# Fitting a minibinder to a response regulatory domain

How do you grip a surface that mixes oily side chains, charges of both signs and exposed backbone? That is the problem posed by this site on a response regulatory domain-containing protein. A helical stretch sets methionine and leucine beside acidic residues, while nearby loops offer positive charges and hydrogen-bonding partners.

The target sequence: MPAEILIIEDNPMNMELARDLLESRGYRVREAVTALEGIESIHASLPDLVLMDIQLPGMDGLSATRLLRQDENLKDLIIIALTAHAMKGDEQKVMEAGCNGYMSKPIDTRLFHATIARFLKEKETRSQSGNGI

The starting design, a 92-residue minibinder that meets the site with two helices: MTDAERAERIRIVLEKLDGLQDAKPAVVAYFEAISDASEGGLTPAESRAYMALVDDLTAQYQGYVAVLLPLLREQKAAERRARRRHGLHPPR

In silico complex, binder last:
């Protein structure tokens, strides 16, 4: 079964680009355009990885991440933030909210697949080595 | 537009996006170095310059994405047409 990626993004151009990049590599893609829709989608079926836009209208992506992390069944869910700004303070906020990492917007088409694959592989490796983090 | 011409245009646009993506970390590193060298971080003028440069790079990137997405849509449509002609034998 190919890995399934949930994209939570309200901008249709960003959504289409991310979806096309993922599908070109054989990933299955689900989409949500609000944080609440994304949370409902995650609870209905657990994806292998979530791309979470930080700047969502209404509930923002950091607040959504904090909410998801309150659920013990989601502690191992890979959540990668999409953020417009990448200074050190921005990364710290992302990690403190419970994200596993981040990618800057606009998406770097050269690095996108390698980043996704790395996080999926790191999840597999952590499961094999147990709870050492 | 032929399949080969479309592929070449996609390659060129991706090359432009790569260049913009290379520029953004350099901008961030420059302003981080300025901020680290000052006890108060960036001045208001430096902060405005940072935001303006990031906004400019983002706008250019979005312009090239607007060119890229129609090309990707047509590439996908061409693949679907080819698949329908060969529906029992998916490509490897």
């Amino acid at each position: 079964m190919p890995a399934e990626i949930l994209i939570i993004e309200d901008n249709p151009m960003n959504m289409e680009l991310a979806r096309d990049l993922l599908e070109s590599r054989g990933y299955r893609v689900r989409e949500a355009v609000t944080a609440l829709e994304g949370i409902e989608s995650i609870h209905a079926s657990l994806p292998d990885l979530v791309l979470m836009d930080i700047q969502l209208p209404g509930m923002d992506g950091l607040s959504a991440t904090r909410l998801l992390r309150q659920d013990e069944n989601l502690k191992d869910l890979i959540i990668i933030a999409l953020t417009a700004h990448a200074m050190k303070g921005d990364e710290q906020k992302v990690m403190e909210a419970g994200c596993n990492g981040y990618m800057s917007k606009p998406i770097d088409t050269r690095l996108f697949h390698a980043t996704i694959a790395r996080f999926l592989k790191e999840k597999e490796t952590r499961s094999q080595s147990g709870n050492g983090i | 537009m032929t399949d080969a011409e479309r592929a070449e245009r996609i390659r060129i646009v991706l090359e432009k996006l790569d260049g913009l993506q290379d520029a953004k970390p350099a901008v961030v590193a420059y302003f981080e170095a300025i901020s680290d060298a000052s006890e108060g971080g960036l001045t208001p003028a430096e902060s405005r310059a940072y935001m303006a440069l990031v906004d400019d790079l983002t706008a250019q990137y979005q312009g090239y994405v607007a060119v890229l997405l129609p090309l990707l849509r047509e590439q996908k449509a061409a693949e679907r047409r080819a698949r329908r002609r060969h529906g029992l034998h998916p490509p490897r």

None of these binders was made or tested; all structures and outcomes are computed. Each trial changes one binder residue in the running best, and only improvements are carried forward.

## 1. Arg73→Met

Does Arg73→Met make the binder less effective at binding the target?

Result: Yes, it is predicted to be less effective. Arg73, on the binder's second helix, forms a salt bridge with target Glu16. Methionine is long but uncharged, and the variant has no reliable modelled pose.

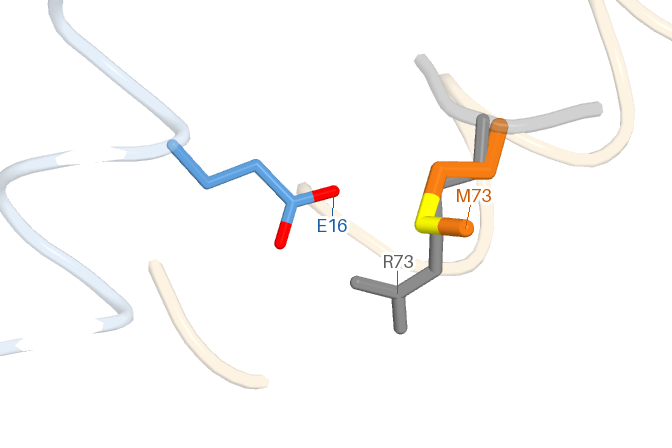
Arg73→Met beside target Glu16, with the old side chain gray, the new one orange and the target blue. Here and below, any dashes link polar atoms that lie close in one sampled model; the text goes by what most predictions agree on, which may be fewer bonds.

## 2. Leu69→Gly

If the binder carried Leu69→Gly, would its binding get stronger?

Result: No, it is predicted to weaken. Leu69, on the second helix, rests against target Met13, Glu16 and Leu17. The glycine variant cannot be placed confidently, plausibly because it gives up that packing and loosens the helix.

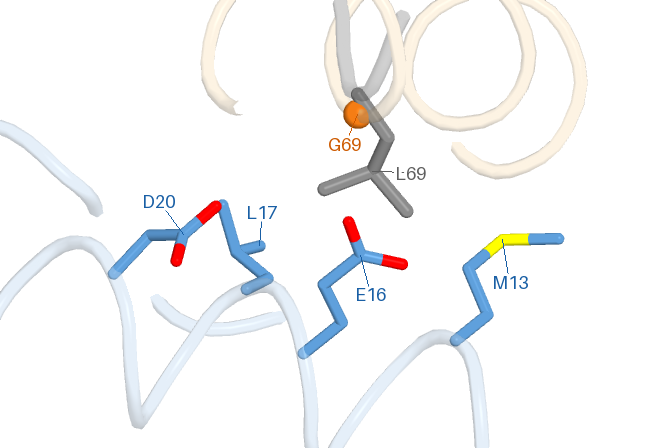
Leu69→Gly laid onto the earlier design's pose, with target Met13, Glu16, Leu17 and Asp20.

## 3. Ala66→Trp

Relative to the running best, would Ala66→Trp be expected to raise or lower binding?

Result: Lower it, most likely. The second helix's Ala66 only grazes target Met13. With tryptophan the complex becomes uncertain, perhaps because the large ring lacks room.

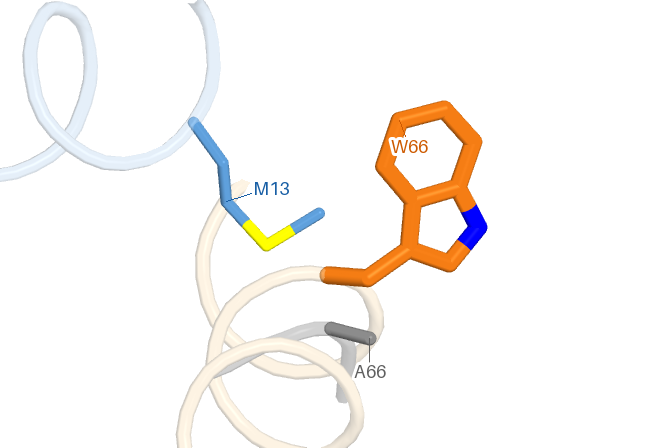
Ala66→Trp beside target Met13.

## 4. Leu72→Tyr

Does Leu72→Tyr render the binder less effective?

Result: Yes, predicted binding falls. Leu72, also on the second helix, brushes target Asp20. Tyrosine adds bulk without a complementary charge, though no dependable pose emerges to show what goes amiss.

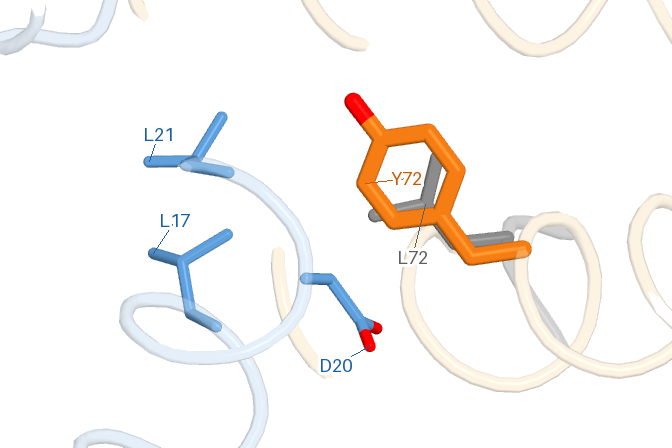
Leu72→Tyr with target Leu17, Asp20 and Leu21.

## 5. Lys24→Arg

Would binding get stronger with Lys24→Arg?

Result: No, it is predicted to stay about the same. From the first helix, Lys24 hydrogen-bonds to the backbone of target Ala84 and Lys105. Arginine preserves those bonds and also leans on target Pro106, without evident benefit.

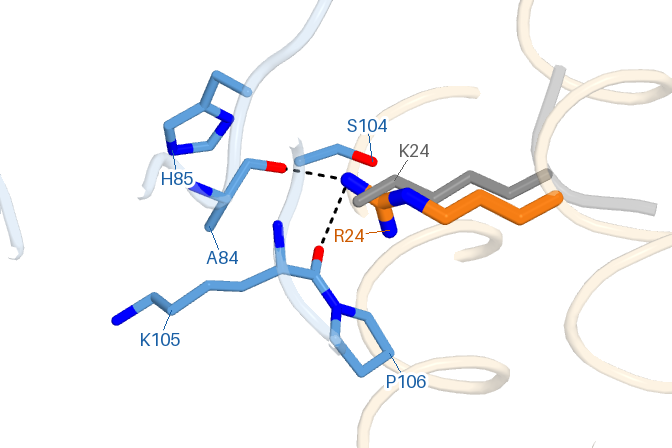
Lys24→Arg with target Ala84, Lys105 and Pro106.

## 6. Arg73→Asn

Should we expect Arg73→Asn to raise or lower binding?

Result: Lower it, according to the prediction. Asparagine is polar but short and neutral, so it cannot reproduce arginine's salt bridge with target Glu16. Where this variant sits is unclear.

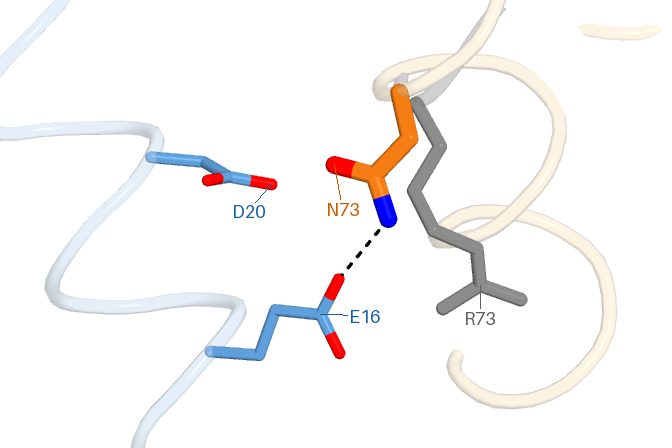
Arg73→Asn with target Glu16 and Asp20.

## 7. Ala66→Ile

Does Ala66→Ile leave the binder less effective?

Result: Yes, computed binding is weaker. Alanine's glancing contact with target Met13 gives way to an unresolved complex. Together with the tryptophan result, this suggests the position prefers a small, helix-friendly residue.

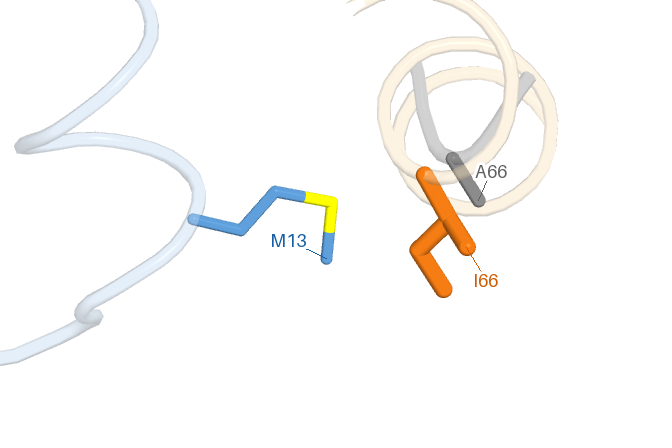
Ala66→Ile beside target Met13.

## 8. Lys76→Tyr

If the binder carried Lys76→Tyr, would it hold more tightly?

Result: No, its hold is expected to weaken. Lys76, on the second helix, makes a salt bridge with target Asp20. Tyrosine removes the positive charge, which may explain why no convincing pose appears.

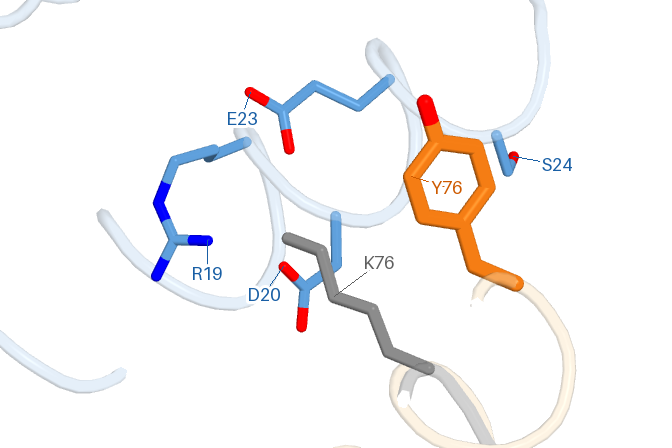
Lys76→Tyr with target Arg19, Asp20, Glu23 and Ser24.

## 9. Asp18→Phe

Would Asp18→Phe be expected to raise or lower binding?

Result: Neither; predicted binding is about unchanged. On the first helix, Asp18 forms a salt bridge with target Arg110 but sits near the like-charged target Asp108. Phenylalanine still packs against that arginine, shedding attraction and repulsion together, so the effects may cancel. Binder Gln21 also loses its bond to target Pro106, and binder Val28 its contact with target Met87.

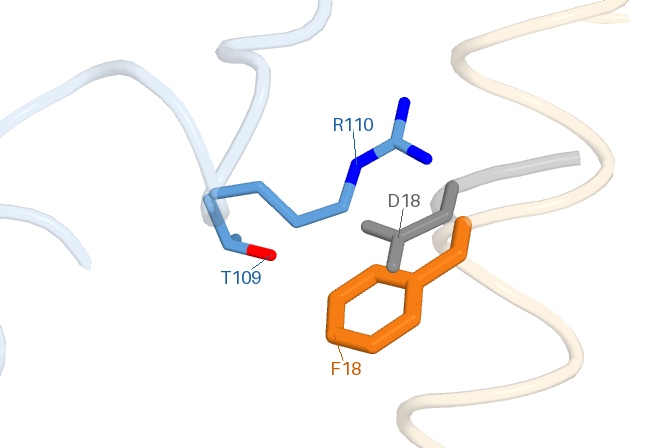
Asp18→Phe with target Thr109 and Arg110.

## 10. Val65→Ser

Does Val65→Ser make the binder less effective?

Result: Yes, modelled binding drops. The second helix's Val65 nestles against target Met13 and Leu17. Small, polar serine probably suits this oily patch poorly, and the variant's placement is uncertain.

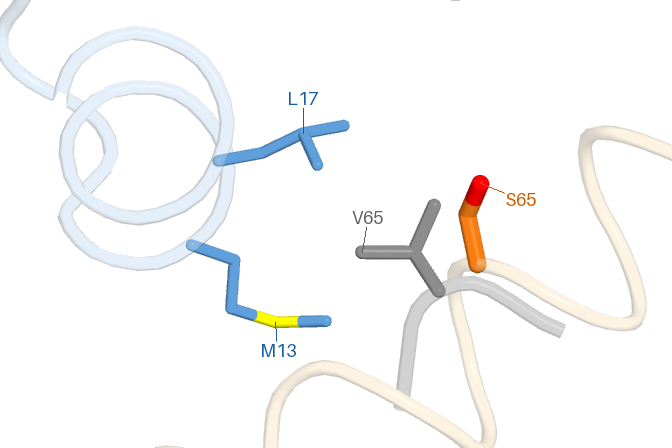
Val65→Ser with target Met13 and Leu17.

## 11. Arg73→Tyr

Would Arg73→Tyr strengthen binding?

Result: No, it is predicted to weaken it. Like methionine and asparagine, tyrosine yields no trustworthy pose. These quite different replacements all lack a positive charge, pointing to the salt bridge with target Glu16 as what matters.

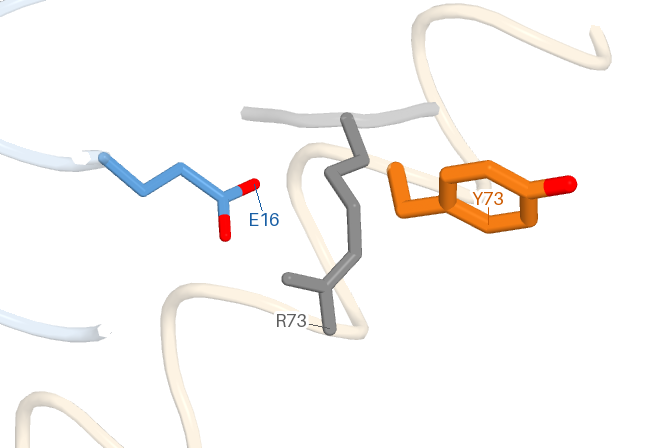
Arg73→Tyr beside target Glu16.

## 12. Leu14→Asn

Relative to the running best, would Leu14→Asn raise or lower binding?

Result: Neither; it is expected to stay much the same. Leu14, on the first helix, touches target Thr109, whereas asparagine finds no steady partner. That contact seems to contribute little, although binder Asp18 also stops crowding target Asp108, which could offset a loss.

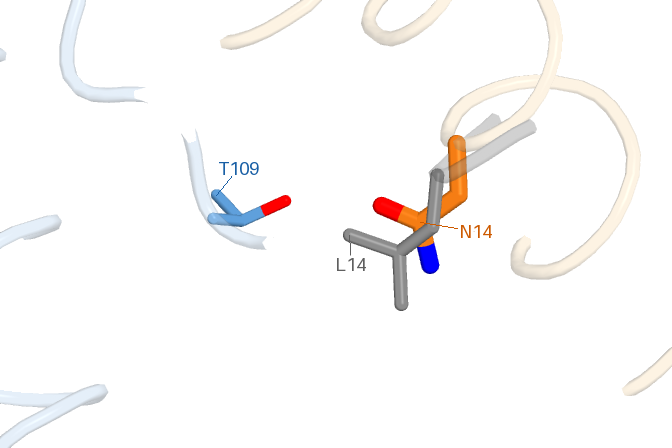
Leu14→Asn beside target Thr109.

## 13. Lys24→Gly

Does Lys24→Gly render the binder less effective?

Result: No; it is predicted to be about equally effective. Glycine gives up the backbone bonds to target Ala84 and Lys105 and scarcely reaches target His85. Elsewhere, binder Tyr61 gains contact with target Leu17, binder Asp18 escapes target Asp108, and binder Gln21 loses its bond to target Pro106. Lysine's bonds appear dispensable, or these shifts compensate.

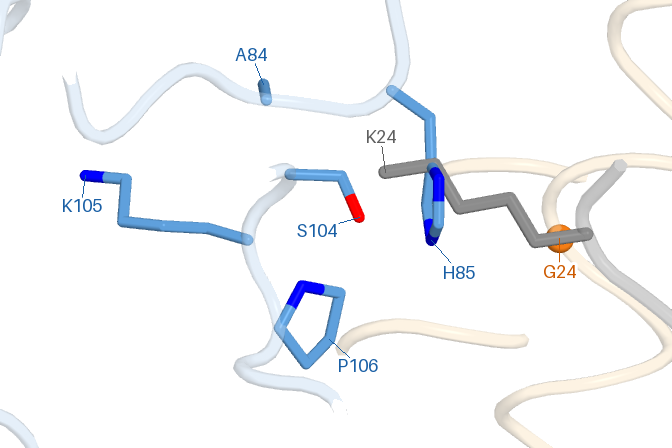
Lys24→Gly with target Ala84, His85 and Lys105.

## 14. Gln62→Met

If the binder carried Gln62→Met, would its binding get stronger?

Result: Yes, it is predicted to strengthen. Gln62, on the second helix, hardly meets target Met13. Methionine packs against it, while binder Val65 gives up its own contact there. A flexible, nonpolar side chain plausibly covers this oily spot better. This variant replaces the starting design as the running best.

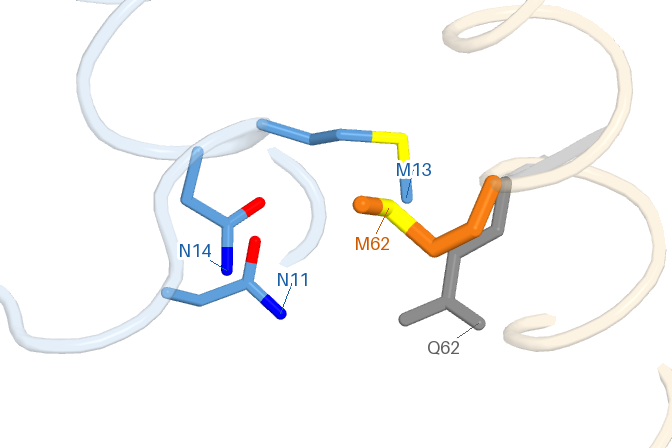
Gln62→Met with target Asn11, Met13 and Asn14.

## 15. Leu72→Arg

Would Leu72→Arg be expected to raise or lower binding?

Result: Raise it, most likely. In the running best, Leu72 lies against target Asp20. Arginine keeps that contact and adds a salt bridge. Since tyrosine fares worse than leucine here, the gain probably comes from charge rather than size. The change is carried forward alongside Met62.

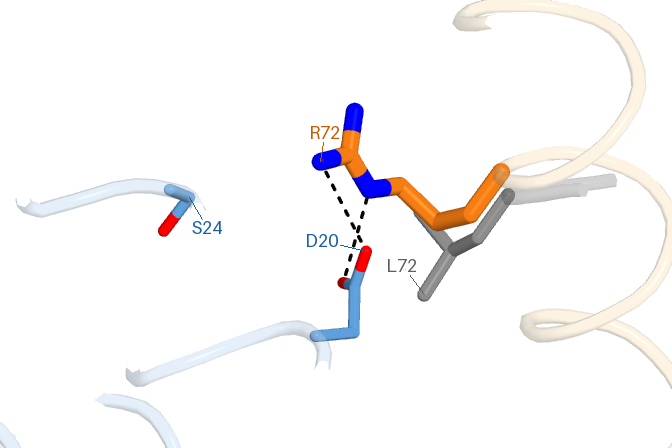
Leu72→Arg with target Asp20 and Ser24.

## 16. Glu32→Leu

Does Glu32→Leu make the binder less effective?

Result: Yes, it is predicted to be far less effective. The first helix's Glu32 packs against target Met87 and Lys88 and hydrogen-bonds to the latter's backbone. Leucine cannot make that bond and only skims both residues, while binder Lys24 loses its bond to target Ala84. Glutamate seems to anchor this region.

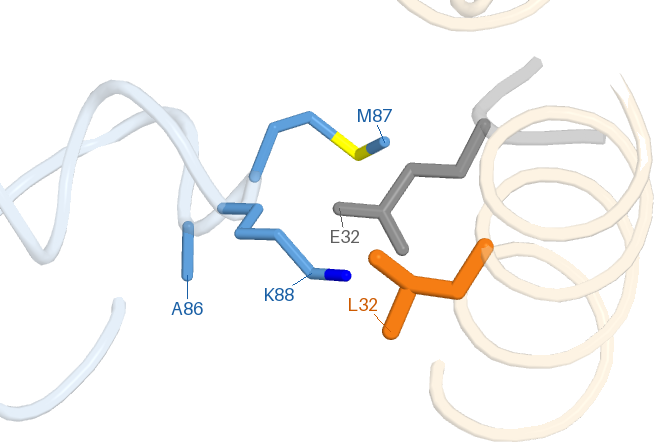
Glu32→Leu with target Ala86, Met87 and Lys88.

## 17. Gln21→Ser

Would binding get stronger with Gln21→Ser?

Result: Yes, computed binding improves. Gln21, on the first helix, hydrogen-bonds to the backbone of target Pro106 and rests against target Asp108. Serine keeps only the latter contact, while binder Val28 gains packing against target Ala86. The smaller residue may let the helix settle more comfortably. Ser21 joins the running best.

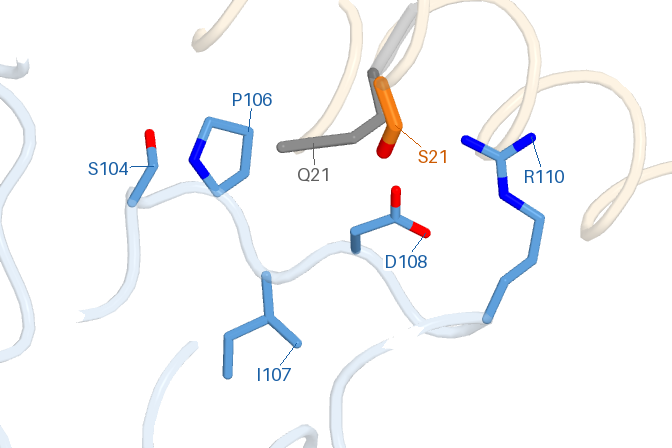
Gln21→Ser with target Pro106, Ile107 and Asp108.

## 18. Val28→Met

Relative to the running best, would Val28→Met raise or lower binding?

Result: Lower it, the prediction says, so valine stays. Both side chains reach from the first helix to target Ala86, and the contacts do not explain the difference.

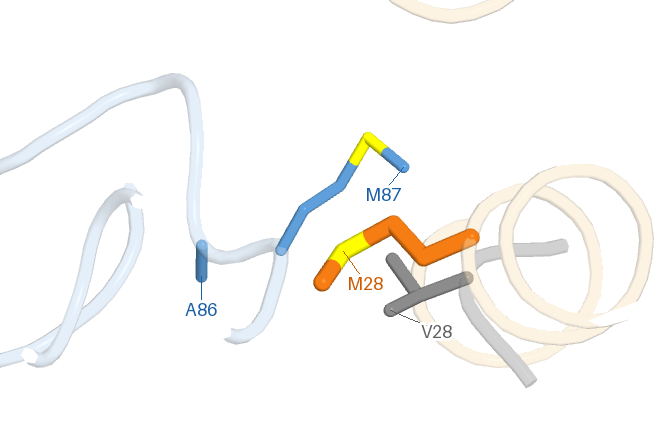
Val28→Met with target Ala86 and Met87.

## 19. Lys24→Pro

Does Lys24→Pro leave the binder less effective?

Result: Yes, predicted binding falls sharply. Lys24 now hydrogen-bonds to target Ser104 as well as the backbone of target Ala84 and Lys105; with proline, no credible pose remains. Glycine's tolerance in the starting design suggests that the larger cost is proline distorting the helix, rather than the missing bonds.

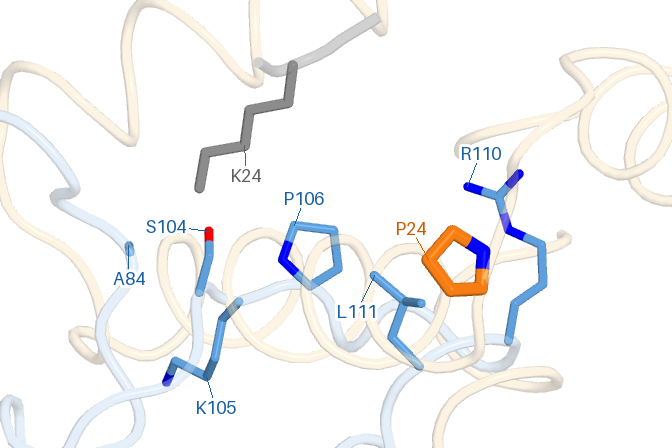
Lys24→Pro laid onto the earlier design's pose, with target Ala84, Ser104 and Lys105.

## What this target wants from a binder

The best design overall combines Gln21→Ser, Gln62→Met and Leu72→Arg. It is predicted to bind far better than the start, and its interface is modelled with confidence.

Its sequence: MTDAERAERIRIVLEKLDGLSDAKPAVVAYFEAISDASEGGLTPAESRAYMALVDDLTAQYMGYVAVLLPLRREQKAAERRARRRHGLHPPR

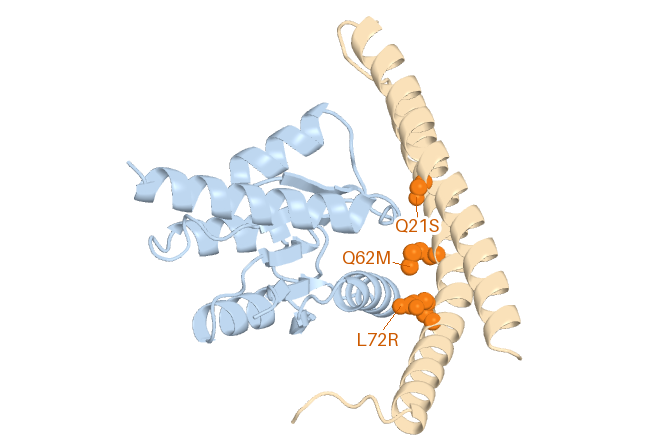
The final complex, with the target pale blue, the binder pale orange and side chains that differ from the start as orange spheres.

On the binder's second helix, the predictions favor an oily patch beside a cluster of positive charge. Met62, Val65 and Leu69 together cover target Met13 and Leu17. Arg73 pairs with target Glu16, while Arg72 and Lys76 pair with target Asp20.

On the first helix, they favor a small serine at 21, valine over methionine at 28, and especially a glutamate at 32 that can bond to the backbone of target Lys88. Binder positions 14, 18 and 24 allow some variation. The binder's Asp22, Asp36, Tyr50 and Tyr61 also contact the target, but no trial tests their importance.

The predictions argue against removing the binder's positive charge at 73 or 76, stripping nonpolar packing from 65 or 69, enlarging Ala66, putting tyrosine at 72 or leucine at 32, and interrupting the first helix with proline at 24.